The target was a bacterial cytoplasmic protein: MSGHRDPGLDTLLDLDGQMLFVDPEGGHWVKFIVTRVPASPEKPHGLDYSLTLHGPSGERLVGFDNAHPVGRGRRGEPMDHRHRLQTVKPYAYEDAATLLADFWQAVDAVLKERGAL

The starting binder was a nanobody, numbered sequentially along its chain: QVQLVESGGGLVQPGGSLRLSCAASGFIFRSPFMTWVRQAPGKGPEWIADIIAGFSYNRDDSTKGRFTISRDNAKNTLYLQMTSLKPEDTALYYCTAQDPGDSDEGPGEPYRGPGTQVTVSS

The two are predicted to dock like this:
Amino acid sequence: MSGHRDPGLDTLLDLDGQMLFVDPEGGHWVKFIVTRVPASPEKPHGLDYSLTLHGPSGERLVGFDNAHPVGRGRRGEPMDHRHRLQTVKPYAYEDAATLLADFWQAVDAVLKERGAL
Amino acid sequence: QVQLVESGGGLVQPGGSLRLSCAASGFIFRSPFMTWVRQAPGKGPEWIADIIAGFSYNRDDSTKGRFTISRDNAKNTLYLQMTSLKPEDTALYYCTAQDPGDSDEGPGEPYRGPGTQVTVSS
């Protein structure tokens, strides 16, 4: 196999199964689900991931995942996308370190908007 | 048993620097998520900075660029390097960590230390 590197991949995989409070009052929390899967057109990086931020009622406020098609199905296209509140956008995966940084930036922005920080 | 113990606080003049330490014992230092929080009397807690899985983030705009969080896994110690200190930085500073285990019922309970007092006064 070629020696292609995914910076931060080991770090991201180590977060699998973790759930963490991310504000001082314990009202908001993140969840990481990350596994290796066979590479495919829908998952060209060979990862199945879901990184989510939840509010006090368990509602998802931020999500970066590739588990489901966005909207009506689009066969053969990457399924990477991100959620912010009710908004969904495609996400261009680069590497695991960038994914984590982008997710944490989104978490920080939402927490600040909600006055949780 | 799990303990977090902060040190390095004290009285310092405006413009000064301090380095706070948080010594962790037990399994808590395996936590992927550790934070520094401060609380002044009569105010709510303020989340200063955190480290998650080797990435550090400043959460508080008023300390951004002045305070730096870091972690030394060999010494089981979390640090907060503070510079350009101001009277409004006066507070009790404490670290937190969360159990790295999994839970189907939500996040694990956080642990926190008793804190170390920082007083910035001319």

Every structure here, and every gain, loss or tie, was computed rather than measured.

In the first trial, F33I+F55R+S103G likely made the nanobody a far looser binder in the prediction. F33 in CDR1 had rested against target L20, V22 and W104, and F55 in CDR2 against target A97 and L100. The variant could not be placed reliably, so lost aromatic packing was only a plausible cause.

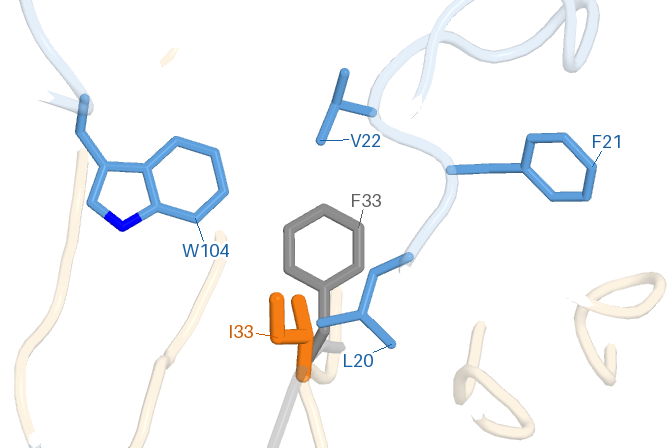
F33I beside target L20, V22 and W104, with the old side chain gray, the new one orange and target residues blue. Throughout, dashed lines are the polar contacts of just the one model drawn; the description keeps to bonds found in a majority of the models.

The predicted affinity of Y57L+R59I+Q98F was far below that of the running best. Y57 had lain against target W104, R59 had paired with target D108, and R59 and Q98 had hydrogen-bonded to the target backbone. No dependable complex emerged, but the hydrophobic replacements could not have supplied those polar bonds.

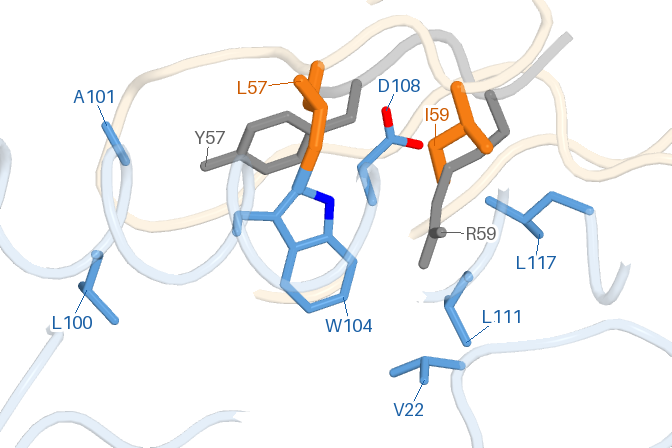
R59I and Y57L near target V22, W104 and D108.

Introducing E105G+G108P was predicted to raise binding, and the variant became the running best. In CDR3, G108 had only grazed target F21, whereas proline lay along target strand residues M19, L20 and F21, partly taking over from binder P107. Its ring probably added nonpolar surface and stiffened the loop. Binder position 105 made no lasting contact either way, though its contribution was not isolated.

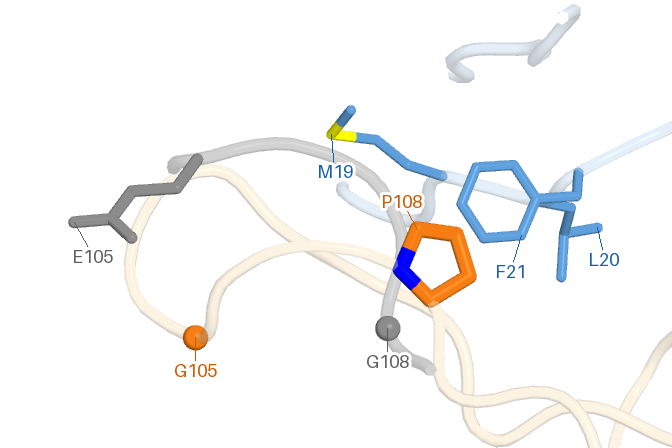
G108P and E105G with target M19, L20 and F21.

P32V+Q98W+P100L made the modelled binder much looser than the new running best. The prolines had touched target L20 and its neighbors, and Q98 had bonded to the backbone of target F21. Bulkier side chains may have crowded this strand, but there was no trustworthy structure to confirm it.

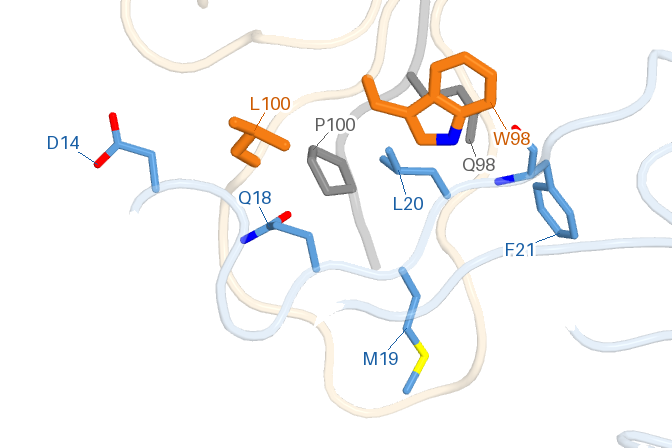
Q98W and P100L near target Q18, L20 and F21.

For F55W+R59H+P110L, computed affinity was much lower. Tryptophan reached more of the target, including T11 and A97, but histidine traded the salt bridge to target D108 for a hydrogen bond, and L110 gave up proline's contact with target F21. These losses apparently outweighed the added packing.

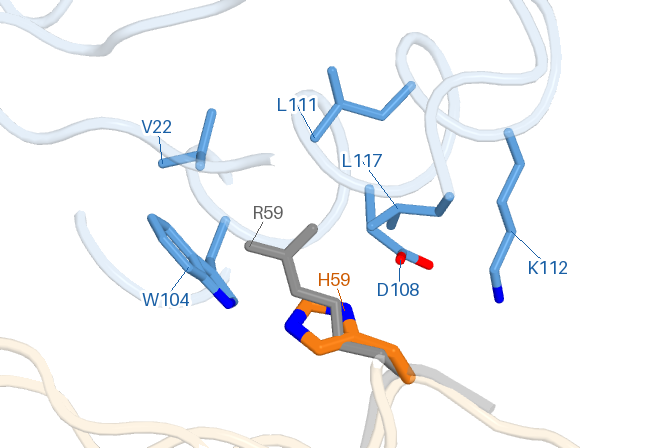
R59H among target W104, D108, K112 and L117.

Introducing I52Y+R59N+P107S was expected to lower binding sharply. In CDR2, Y52 gained a hydrogen bond to target Q18, but N59 lost the salt bridge to target D108, and binder D50 lost its hydrogen bond to target W104. The larger tyrosine may have disturbed the fit around that tryptophan.

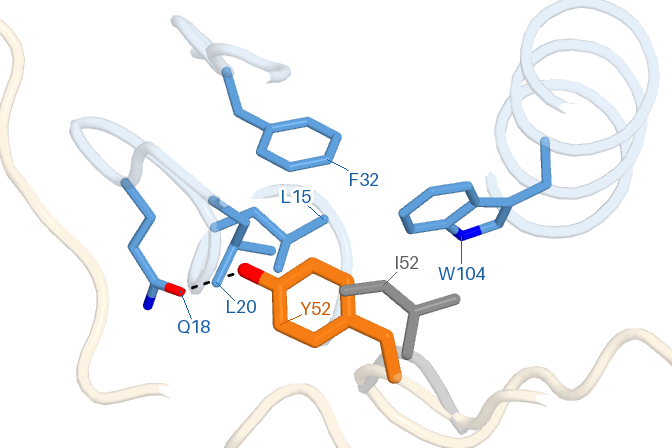
I52Y among target L15, Q18, L20 and W104.

F33L+A53G+G54D made a tighter binder in the prediction and was carried forward. Leucine kept contact with target L20 and W104 but not V22. G53 gave up alanine's contact with target L15, and both it and D54 merely brushed target T11. The contacts did not explain the gain, and no single mutation could be credited.

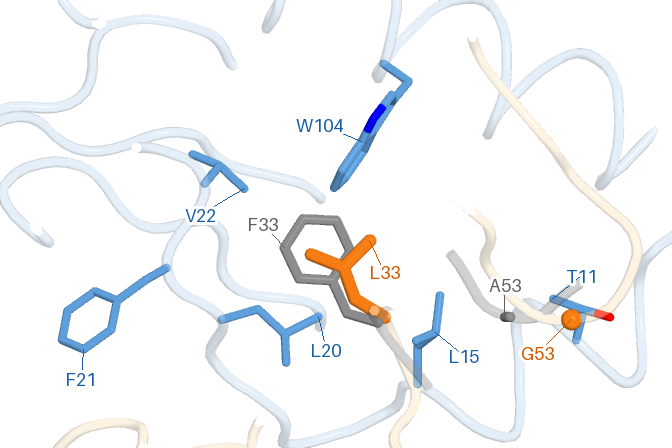
F33L and A53G near target T11, L15, L20 and W104.

The predicted affinity of P100L+S103G+D104P fell below that of this running best. Leucine still touched target Q18, but binder G101 lost its backbone hydrogen bond to target M19, and binder P108 left target L20 and F21. CDR3 seemed to have shifted off the strand.

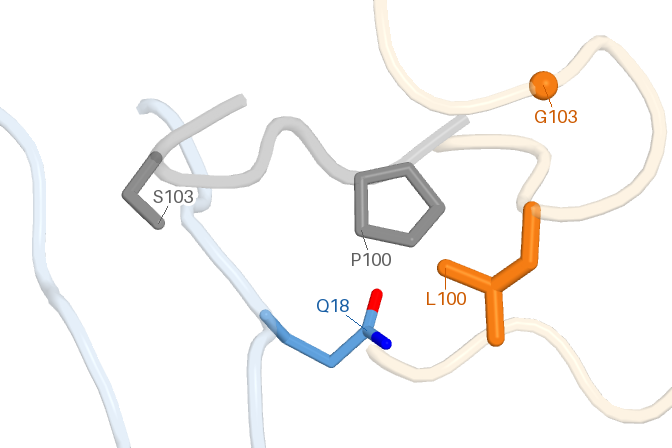
P100L and S103G near target Q18, with the old binder laid onto the new pose.

Introducing S31K+P100L+S103G lowered computed binding. K31 only skimmed target D14, forming no salt bridge. L100 and binder P107 gained contact with target L20 while binder P32 and P108 lost it, suggesting that the new packing displaced a better arrangement.

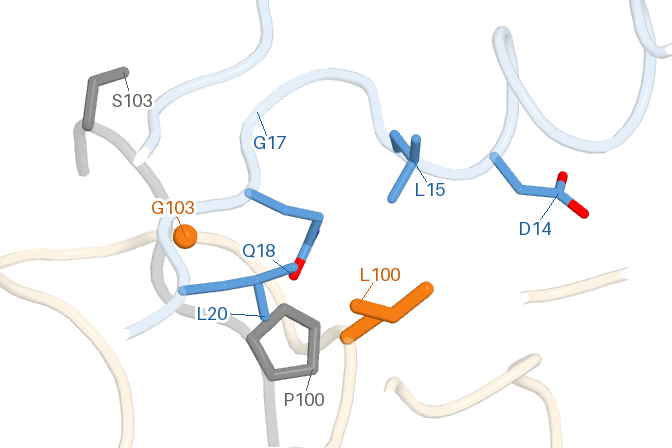
P100L and S103G near target G17, Q18 and L20, with the old binder overlaid on the new pose.

D104P+G106K left the modelled binder neither appreciably tighter nor looser, and the running best stood. Neither CDR3 position held the target before or after, which probably explained the tolerance, although binder P110 slipped off target F21.

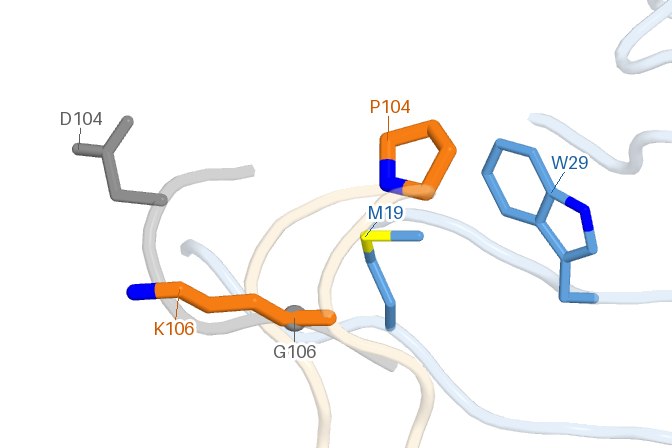
D104P and G106K with target M19 and W29, the old binder overlaid on the new pose.

For Y57R+D102M, predicted affinity was far lower. Y57 had lain along target helix residues W104, Q105 and D108, hydrogen-bonding to the last. Arginine formed a salt bridge there, but target W104 lost its packing with binder L33 and its hydrogen bond to binder D50. M102 made no lasting contact. Charge pairing apparently could not compensate.

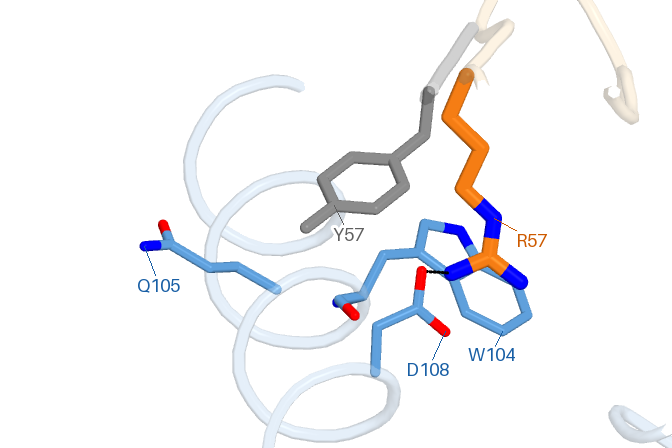
Y57R beside target W104, Q105 and D108.

Introducing S103G+P110I was predicted to leave binding about the same, and the pair was not kept. Isoleucine covered target F21 as proline had, suggesting that either nonpolar side chain could serve, while glycine, like serine, hardly reached target M19.

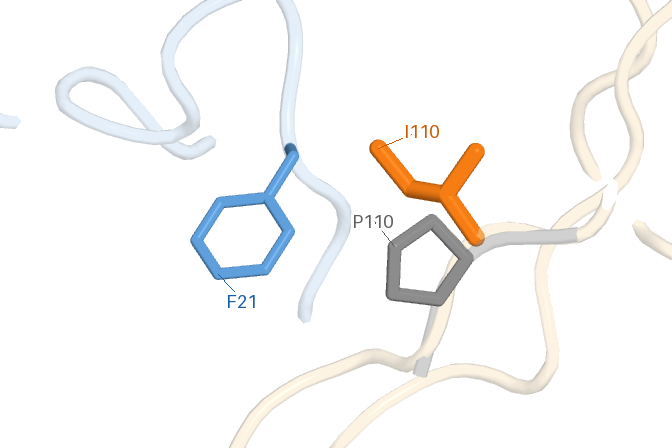
P110I beside target F21.

L33Y+P108V made a looser binder in the prediction. Tyrosine retained leucine's contacts with target L20 and W104, but valine only brushed the strand that proline had covered, and binder G101 lost its bond to target M19. This pointed toward the loss of proline without excluding a cost from tyrosine.

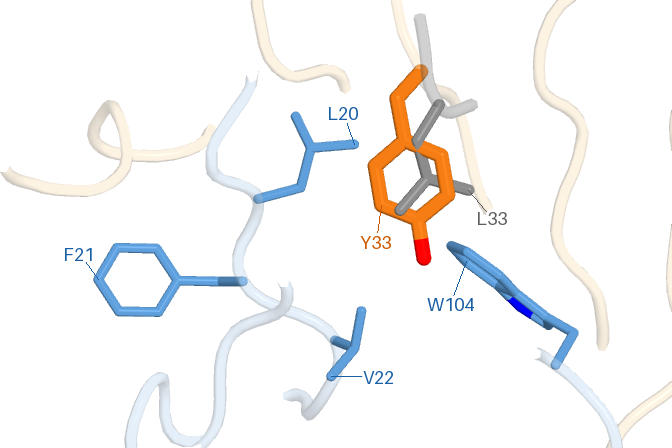
L33Y near target L20, V22 and W104.

The computed affinity of Y57W+R59E was lower than that of the running best. Tryptophan preserved the helix packing but lost tyrosine's hydrogen bond to target D108. Glutamate put a negative charge near that same aspartate, probably repelling it, and binder D61 lost its salt bridge to target K112.

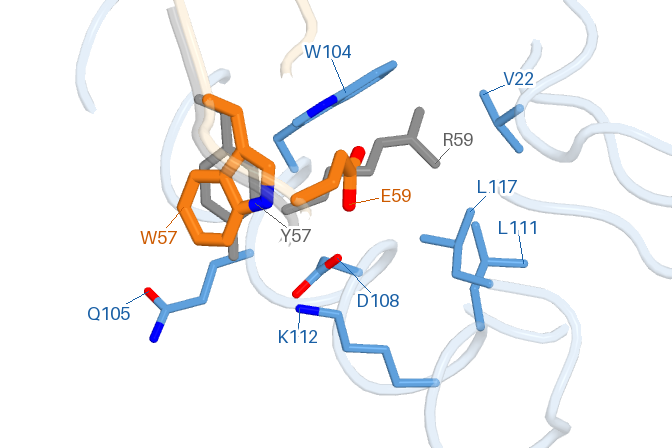
R59E and Y57W near target W104, D108 and K112.

Introducing P32D+G106A left predicted binding essentially intact, and the running best remained. Aspartate gave up proline's contacts with target Q18 and L20 and approached the like-charged target D14, while A106 stayed clear of the interface. The contacts did not explain why this cost so little.

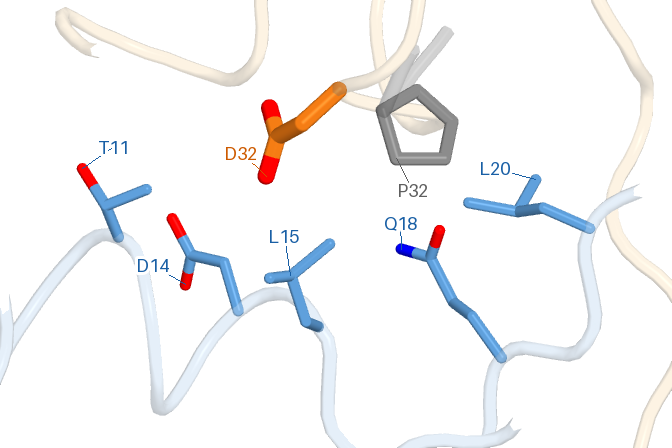
P32D near target D14, Q18 and L20.

L33V+D50N made the modelled binder far looser. The shorter valine reached target L20 but no longer W104, and asparagine lost aspartate's hydrogen bond to that tryptophan, from which binder F55 also withdrew. Two conservative mutations thus seemed to have undone much of the grip on one target side chain.

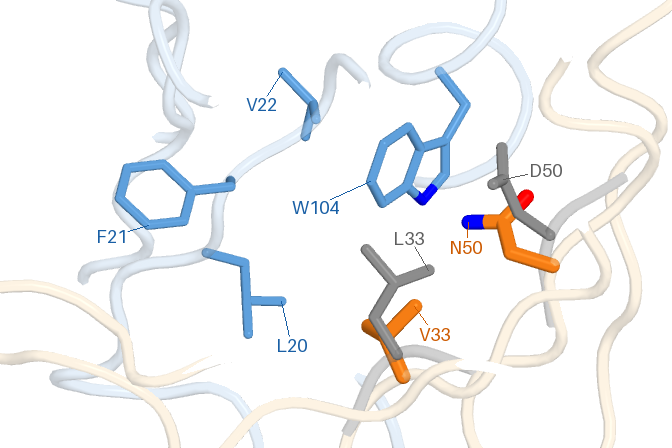
L33V and D50N near target L20 and W104.

For L33F+Y57R+P108T, expected affinity was lower. Phenylalanine kept leucine's contacts, but threonine scarcely reached target F21. Arginine again paired with target D108, and again binder D50 lost its bond to target W104. The cost could have arisen at either the strand or the helix.

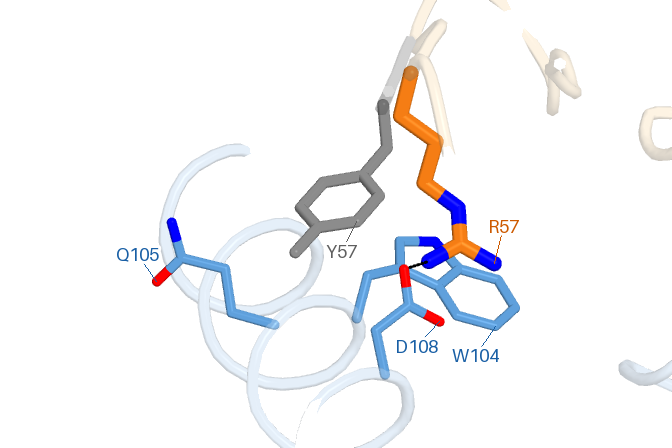
Y57R with target W104, Q105 and D108.

Introducing D50G+F55Y+G101T was predicted to lower binding greatly. G50 had no side chain to bond with target W104, Y55 lost contact with target L100, and T101 lost the backbone bond to target M19. That bond may have depended on a conformation easier for glycine to adopt.

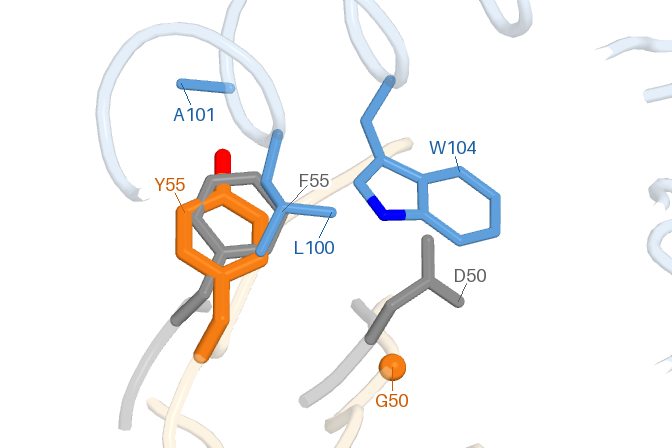
F55Y and D50G near target L100, A101 and W104.

P32A+P100L made a looser binder in the computation. Alanine lost proline's contacts with target Q18 and L20. Leucine reached target L20, but binder P108 left it and binder G101 lost its backbone bond. Because P32D and S103G had been tolerated elsewhere, P100L was the likeliest common cause here and in the eighth and ninth trials, though it was never tested alone.

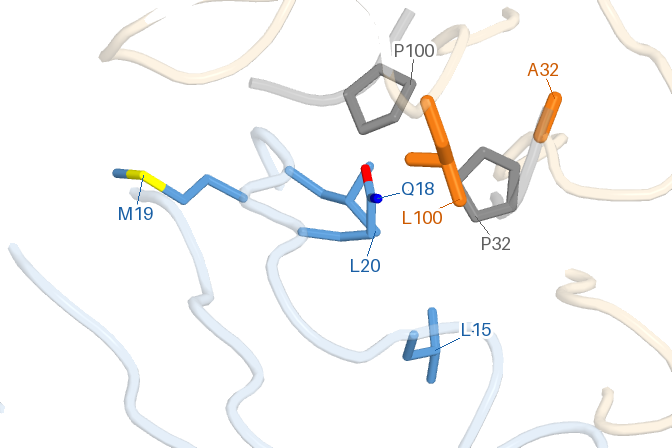
P100L and P32A near target Q18, M19 and L20.

The overall best design came from the seventh trial, carried F33L+A53G+G54D+E105G+G108P, and was predicted to bind far better than the start: QVQLVESGGGLVQPGGSLRLSCAASGFIFRSPLMTWVRQAPGKGPEWIADIIGDFSYNRDDSTKGRFTISRDNAKNTLYLQMTSLKPEDTALYYCTAQDPGDSDGGPPEPYRGPGTQVTVSS

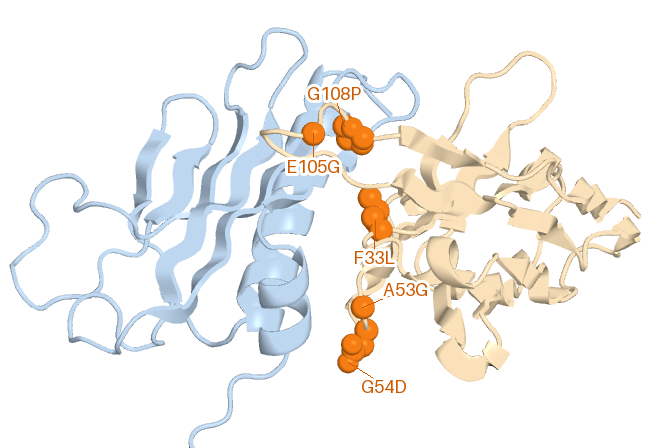
The final complex, with the target pale blue, the binder pale orange and side chains that differ from the start as orange spheres.

The predictions favored a binder that held both the target helix around W104 and the target strand from Q18 to F21. Around target W104, they favored hydrophobic side chains at binder L33, I52 and F55, with D50 accepting a hydrogen bond. Farther along the helix, binder Y57 supplied a ring and a hydroxyl for target D108, R59 reached the backbone of target V22, and the acidic D61 paired with target K112. Framework P45 and W47, never varied, covered the target loop around P24.

Along the strand, the predictions favored binder Q98 and G101 for hydrogen bonds to the target backbone, and prolines at binder positions 100 and 108 for packing. Binder positions 32, 103, 104, 106 and 110 each tolerated a substitution. Although mutations always came in groups, the predictions argued against leucine at binder position 100, against replacing binder D50, Y57, R59, Q98 or P108, and against gaining contacts at the expense of the hydrogen bonds to target W104 and M19.